Shaping a minibinder against an archaeal exosome protein

A tyrosine on a β-strand is the most distinctive residue of the site considered here, on an exosome protein from unclassified Candidatus Bathyarchaeota. The sequence used may be a single domain of that protein.

The target sequence is MNEMPLGKVVSIELSAIAHATENLEAVEKAMRNILPFEICESKQFTRRYLKGHHGNPITTLNLNIIKKDETKLILENLFQLMDQIDKEKLILEFENFLDDKENLYIRLDKQEAFGGKFTITSKDPVRLKIKTEMWHPTPQKVRVIFDRLGMSE

The starting design, a 92-residue minibinder, is NLSNKEANKKMKDGLKAVASSDSEDLGVEKIELGDEPAEVEGGGDETTEIFKKLAKKYQFSAKVVAYYQIVSAYGSPKQLKKLKKLVKEFAQ

Co-folded model of the target and the binder:
Amino acid sequence: MNEMPLGKVVSIELSAIAHATENLEAVEKAMRNILPFEICESKQFTRRYLKGHHGNPITTLNLNIIKKDETKLILENLFQLMDQIDKEKLILEFENFLDDKENLYIRLDKQEAFGGKFTITSKDPVRLKIKTEMWHPTPQKVRVIFDRLGMSE
Amino acid sequence: NLSNKEANKKMKDGLKAVASSDSEDLGVEKIELGDEPAEVEGGGDETTEIFKKLAKKYQFSAKVVAYYQIVSAYGSPKQLKKLKKLVKEFAQ
């Protein structure tokens, strides 16, 4: 059986909210901890202050990783360090983490990430939106990409 | 033919419901922003472009804009699907 060349990860968007009561630099550190040491210090976050010229109750933080070797390194590191229970949930419910364009969404606990631990949460996360590129995307094709990055190990 | 006040309340309630749906509370109630109109920053996707037009048409408040941006930035795939539905139905 001929197998077409598999697609690949083409970008990762990290996003998080720094609430008015939070230290902005601490939230950025939580996000940087998701990046391997080799690339984390070169990245600059985009900060967007909501309605806050003179008193910002929240700040949106974004970082877009578009270099394919960096996206591979980030995901391999994440899957190596991620809690096995969370990886099992991701695997069992894989299609629930996909949008209608087959982007994969992993949401990590912001407080745990500050300490260098990566656990899945729905509450106040650092969100990773992971875009893949392939011919005629399907959830099954996307799954293979992430399995090869270590999701199933 | 909604007034600006009616449109703001309806969109705010809808975004709040999306942000709290499926046991996934995004914490939008912590936002303390005023009722003055605000512009939507960012874009590039269809839903956000539609929301921007609605925000200009109805003069959406800073709170409504912030709710949208939080759901857009934080939302799960399910919440993003609900966001898309909400915005498209509002634009009809």

All structures, and all judgements of whether a change strengthens, weakens or preserves binding, are computed rather than measured. Each step mutates the baseline, the best design so far, and is compared with it.

At the outset, the binder's Pro77 and Leu80, in helix 4, rest on that tyrosine, the target's Tyr105. The binder's Tyr74, in helix 3, lies against the target's Ile17, Asp124 and Pro125, while its loop residues Ile31 and Leu33 reach the target's Ile58 and Leu50.

The first step combines A66L and K84P. The binder's Ala66, in helix 3, grazes the target's Leu50, and Lys84, in helix 4, forms a salt bridge with the target's Asp100. The model expects binding to fall, and the baseline stays. No reliable pose emerges. Proline removes the charge and tends to disrupt helices, but its effect cannot be separated from that of the leucine.

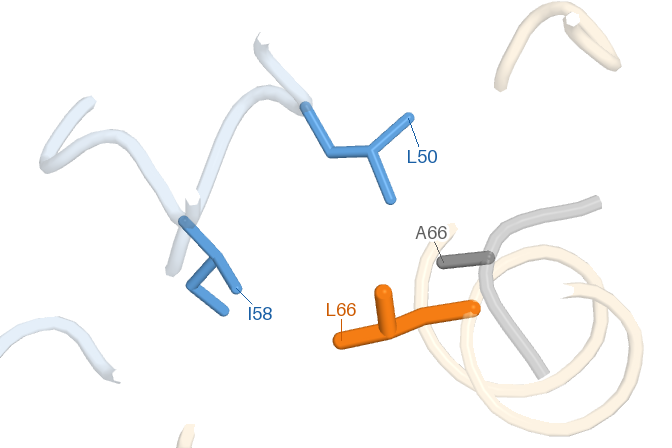
A66L beside the target's Leu50 and Ile58, with the old side chain in gray, the new one in orange and target residues in blue. In every panel, a dashed line is a polar contact in that particular model; only those that persist from model to model count as bonds in the text.

The second step makes A62F in helix 3, where alanine brushes the target's Lys51, and G75K in the following loop, where glycine lightly touches the target's Tyr105 and Arg127. With both present, the binder's predicted hold loosens, and the pair is discarded. The complex is too uncertain to interpret, though added bulk or a positive charge beside Arg127 could be responsible.

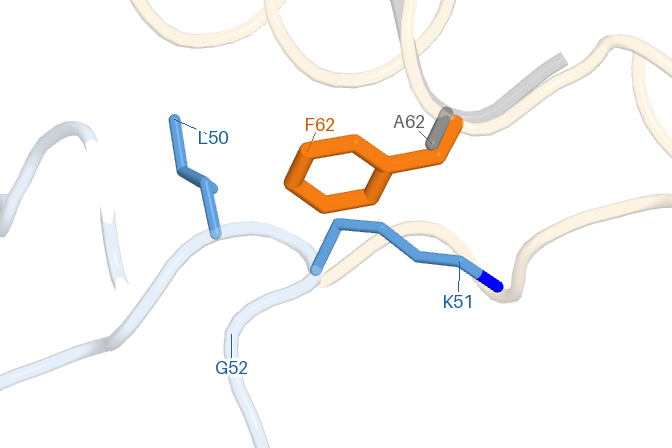
A62F with the target's Leu50, Lys51 and Gly52.

The third step brings E24T, I31M and Q69L. In the binder's loops, Glu24 pairs with the target's Arg107 and touches Ser122, and Ile31 rests on Ile58; Gln69, in helix 3, just reaches the target's Leu50. Predicted binding is higher, and this variant becomes the baseline. Thr24 has no steady partner and Met31 only skims Pro57 and Ile58, but Leu69 lies against Tyr49, Leu50, Ile58 and Thr60. The binder shifts, giving up some contacts while Glu39 and Glu41, in its strand, form backbone hydrogen bonds with the target's Lys51 and Tyr49. Nonpolar packing and strand pairing plausibly explain the gain, although no mutation is isolated here.

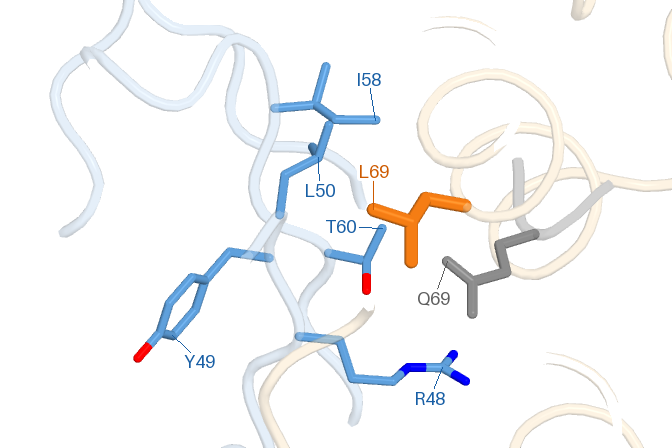
Q69L with the target's Tyr49, Leu50, Ile58 and Thr60.

The fourth step alters two loop residues through L26T and E36L. The binder's Leu26 leans on the target's His19, and Glu36 touches and hydrogen-bonds to His53. The change seems to hurt predicted binding and is not kept. The model cannot place the binder with confidence, perhaps because each mutation reverses the polarity of a side chain that already has a partner.

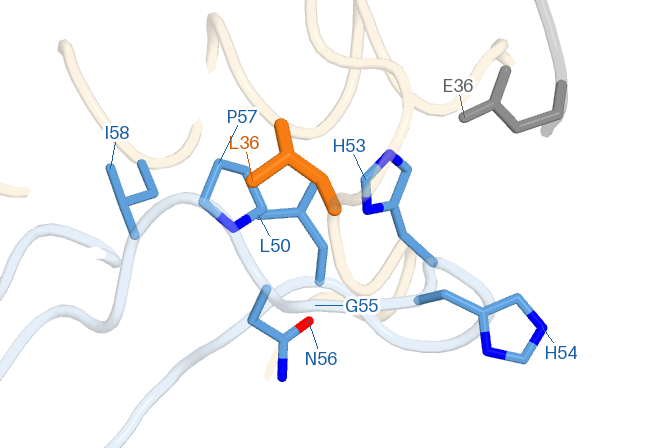
E36L beside the target's loop from His53 to Pro57.

The fifth step pairs E41L with Y74Q. The binder's Glu41 bonds to the backbone of the target's Tyr49 and lies against Tyr49 and Lys51. Tyr74 contacts the target's Ala16, Ile17, Asp124 and Pro125, with a network of hydrogen bonds that includes Asp124 and Arg107. The model expects binding to rise, and both mutations are carried forward. Leu41 preserves the strand pairing. Gln74 gives up Ala16 and the bonds to the target's backbone but retains those to Asp124 and Arg107, and the backbones of the binder's Ser23 and Ala73 gain bonds to Ser122 and Arg127. A slimmer polar residue may let this region settle better, though the credit could equally belong to Leu41.

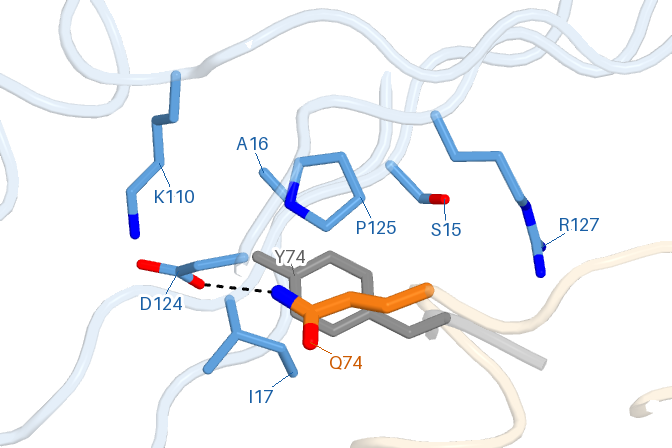
Y74Q among the target's Ile17, Asp124, Pro125 and Arg127.

The sixth step introduces G34D, A73N and Q74M. The binder's loop residue Gly34 grazes the target's His53. Ala73 sits on the target's Ile17 and bonds through its backbone to Ser15 and Arg127, while Gln74 holds Asp124. The predicted hold loosens greatly, so the baseline stands. No credible pose remains. Methionine cannot reproduce glutamine's side-chain hydrogen bonding, and asparagine may crowd Ile17, but neither is tested alone.

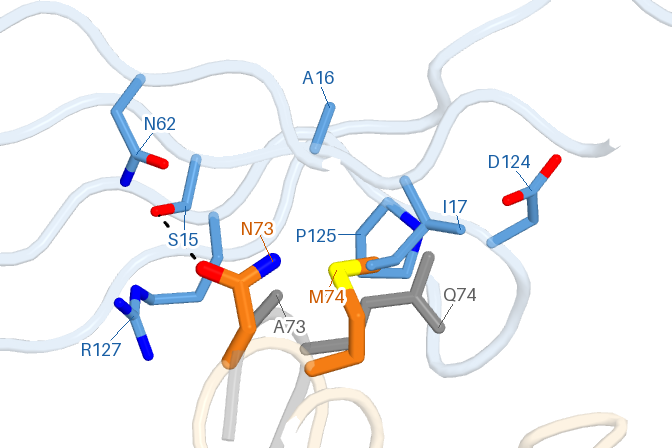
Q74M and A73N near the target's Ser15, Ile17, Asp124 and Arg127.

The seventh step applies E32D, L41E and L69Q. The binder's loop residue Glu32 bonds through its backbone to the target's His53, Leu41 pairs with Tyr49 and touches Lys51, and Leu69 rests on Leu50. Predicted binding is much lower, and the variant is dropped. Its placement is unresolved; the loss of both leucines from the same side of the interface is a possible cause.

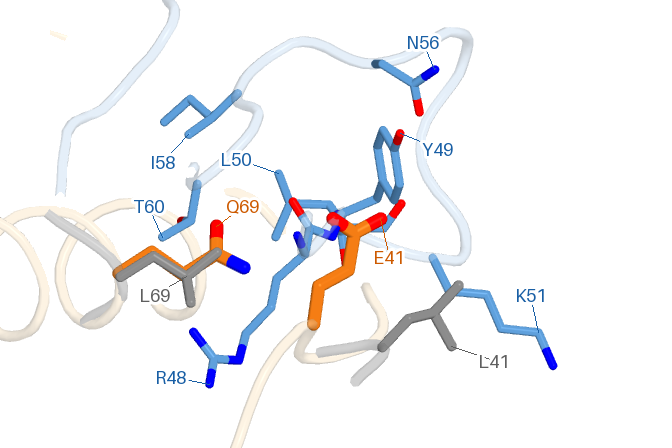
L41E and L69Q with the target's Tyr49, Leu50, Lys51 and Ile58.

The eighth step makes L41W, where the binder's leucine lies along the target's Tyr49 and Lys51, and G75V, where the glycine backbone bonds to the target's Arg127. The pair seems to hurt predicted binding and is set aside. Both positions keep their backbone bonds, and Trp41 covers Tyr49 and Lys51. However, the binder's Ser23 loses its bond to Ser122, and Gln74 no longer packs against Asp124. The latter loss suggests that branched valine disturbs its neighbour, without excluding a cost from tryptophan.

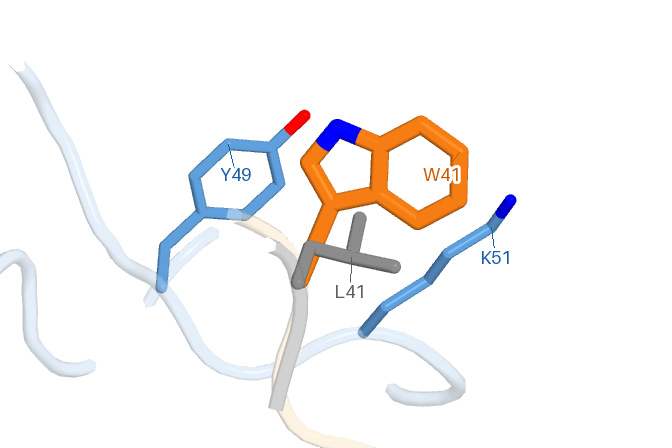
L41W beside the target's Tyr49 and Lys51.

The ninth step combines three loop mutations, S23A, G27D and G75S. The backbones of the binder's Ser23 and Gly75 bond to the target's Ser122 and Arg127, and Gly27 brushes His19. The model expects binding to fall sharply, leaving the baseline unchanged. It offers no dependable complex. Either glycine may allow a backbone shape that other residues adopt less readily.

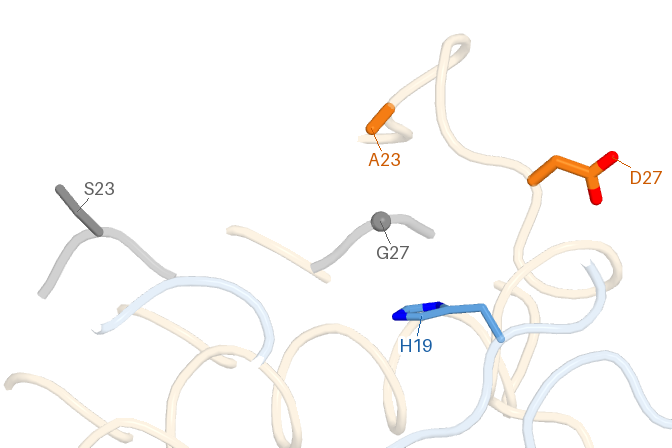
S23A and G27D with the target's His19.

The tenth step is L69Q alone, replacing the binder leucine that rests on the target's Leu50. The predicted hold loosens severely, and leucine stays. The binder no longer finds a clear pose, which suggests that this baseline depends on nonpolar contact with Leu50. This mutation could by itself account for the result of the seventh step.

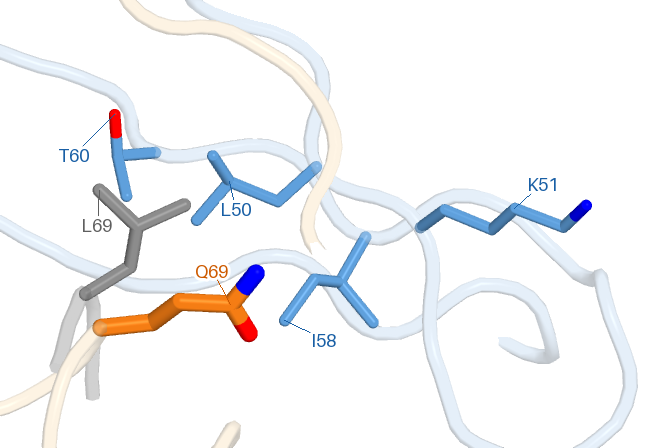
L69Q near the target's Leu50, Ile58 and Thr60.

The eleventh step, E39D, shortens a binder strand residue that bonds to the backbone of the target's Lys51 and also packs against it. Predicted binding is about steady, and the baseline is retained. Asp39 keeps the backbone bond but loses the packing, and the Ser23 bond to the target's Ser122 disappears. Strand pairing thus appears to matter more here than side-chain length.

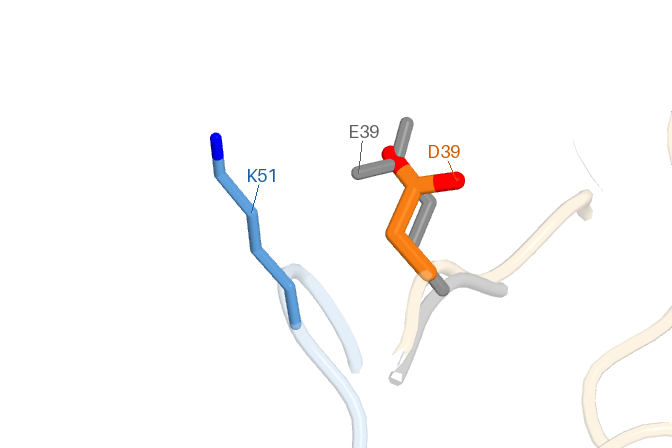
E39D beside the target's Lys51.

The twelfth step is Q79R in helix 4, where the binder's glutamine only just meets the target's Arg107. The change seems to hurt predicted binding badly and is rejected. There is no trustworthy pose to inspect, but repulsion between the new arginine and the target's Arg107 and Arg127 is a reasonable inference.

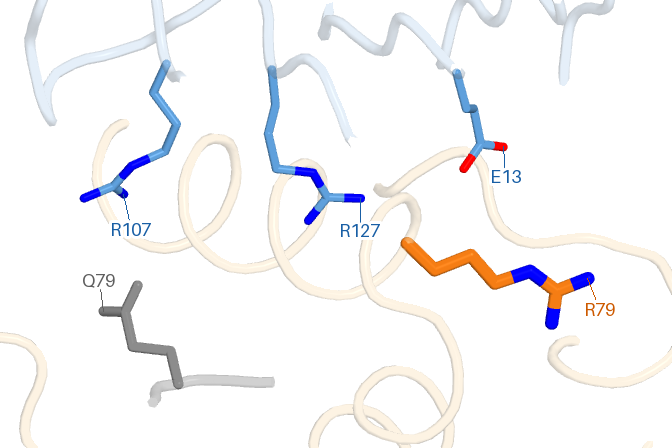
Q79R with the target's Glu13, Arg107 and Arg127.

The thirteenth step joins D25W, M31T and P77K. In the binder's loops, Asp25 touches the target's Lys123, and Met31 lies on Pro57 and Ile58. Pro77 nestles against the target's Phe97, Leu98, Asp99 and Tyr105. The model expects a steep fall in binding, and none of the three is kept. The binding mode becomes uncertain. Exchanging a compact, well-packed proline for a long cation is one likely cost, and threonine offers less nonpolar surface than methionine.

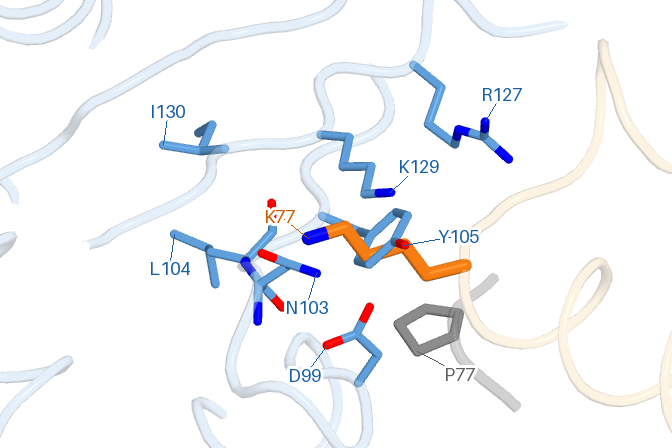
P77K near the target's Asp99, Tyr105, Arg127 and Lys129.

The fourteenth step is G75E alone, at the binder glycine whose backbone bonds to the target's Arg127. With glutamate present, the predicted hold is far looser, so glycine remains. No convincing pose survives, even though an acid should complement the nearby arginines. Space or backbone geometry probably outweighs charge at this position.

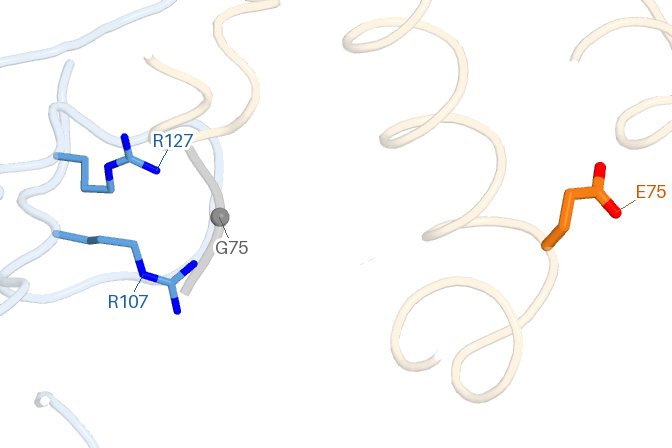
G75E beside the target's Arg107 and Arg127.

The fifteenth step is L80D in helix 4, where the binder's leucine rests on the target's Tyr105. Predicted binding is much higher, and the variant becomes the baseline. Asp80 still lies against Tyr105, but now also hydrogen-bonds to it and forms a salt bridge with the target's Lys129. The Ser23 bond to Ser122 is lost. The aspartate appears to satisfy a hydroxyl group and a positive charge, neither of which leucine can engage.

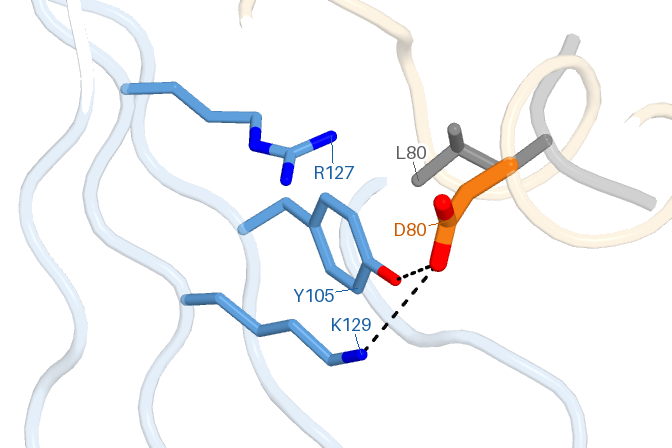
L80D with the target's Tyr105, Arg127 and Lys129.

The sixteenth step restores three starting residues through T24E, L41E and L69Q. The binder's Thr24 skims the target's Ser122, Leu41 lies along Tyr49 and Lys51, and Leu69 covers Leu50 and Ile58. The change seems to do little to predicted binding, and the baseline stays. Glu24 regains its salt bridge with Arg107, Glu41 loses the backbone bond to Tyr49, and Gln69 hydrogen-bonds to Thr60. The contrast with the tenth step suggests that the need for Leu69 depends on context: Asp80, the restored glutamates or both may compensate for its absence.

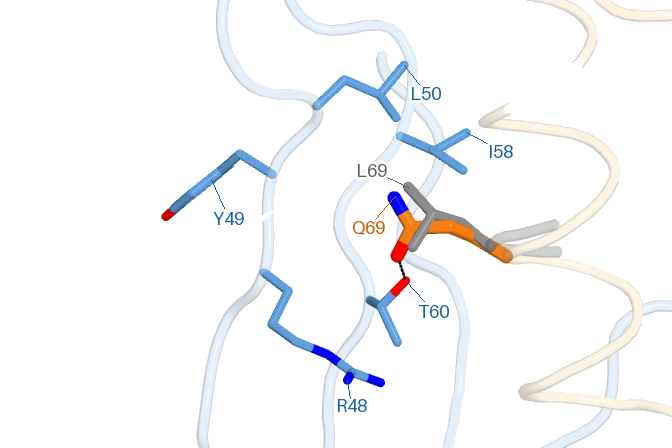
L69Q with the target's Leu50, Ile58 and Thr60.

The seventeenth step makes G42W, G43D and G75L. The binder's Gly42 and Gly43, in the loop after its strand, graze the target's Arg47 and Arg48, while Gly75 bonds to Arg127. The model expects binding to fall heavily, and the variant is discarded. Trp42 lies against Arg48 and Asp43 brushes it, but Leu75 loses the bond to Arg127. The binder shifts, and its strand pairing with Tyr49 and Lys51 comes apart. Added bulk at either end of the interface may prevent it from seating properly.

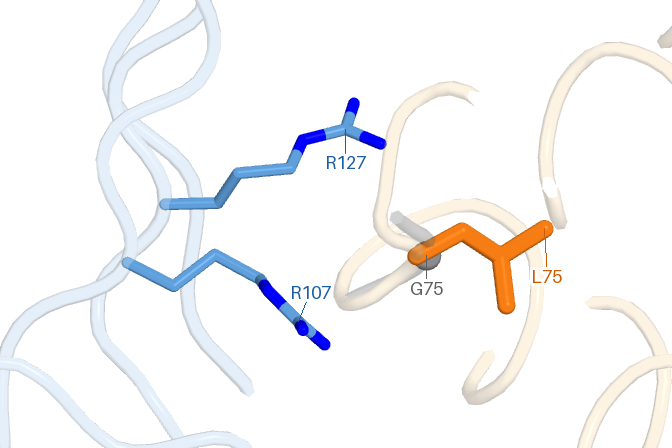
G75L beside the target's Arg107 and Arg127.

The best design overall is that of the fifteenth step. It carries E24T, I31M, E41L, Q69L, Y74Q and L80D, and is predicted to bind far better than the start, with a confidently modelled interface.

Its sequence is NLSNKEANKKMKDGLKAVASSDSTDLGVEKMELGDEPAEVLGGGDETTEIFKKLAKKYQFSAKVVAYYLIVSAQGSPKQDKKLKKLVKEFAQ

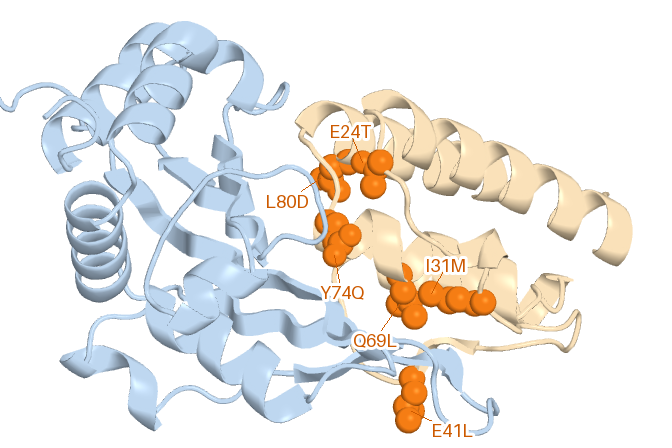
The final complex, with the target in pale blue, the binder in pale orange and side chains that differ from the start as orange spheres.

The predictions favor a binder that meets the target's Tyr105 and Lys129 with a short acid at position 80, the clearest gain from a single mutation. Nearby, they favor retaining Pro77 against Phe97 and Tyr105, and Gly75 with its backbone bonded to Arg127. A small residue at 73 and a polar one at 74 suit the surface around the target's Ile17 and Asp124, although these were changed only in combination. On the other side, the preferred design pairs the backbone of positions 39 and 41 with the target's Lys51 and Tyr49, and covers Leu50, Pro57 and Ile58 with nonpolar residues such as Met31, Leu69 and Ile70. Glutamine at 69 is tolerated only in some backgrounds.

The predictions argue against a side chain at 75, since every variant carrying one fares worse, and against bulky changes that accompany a loss of strand pairing. They also discourage positive charge facing the target's Arg107 and Arg127, as at position 79. The binder's Lys84 ends up close to the target's Lys129, a similar pairing of like charges whose cost remains untested.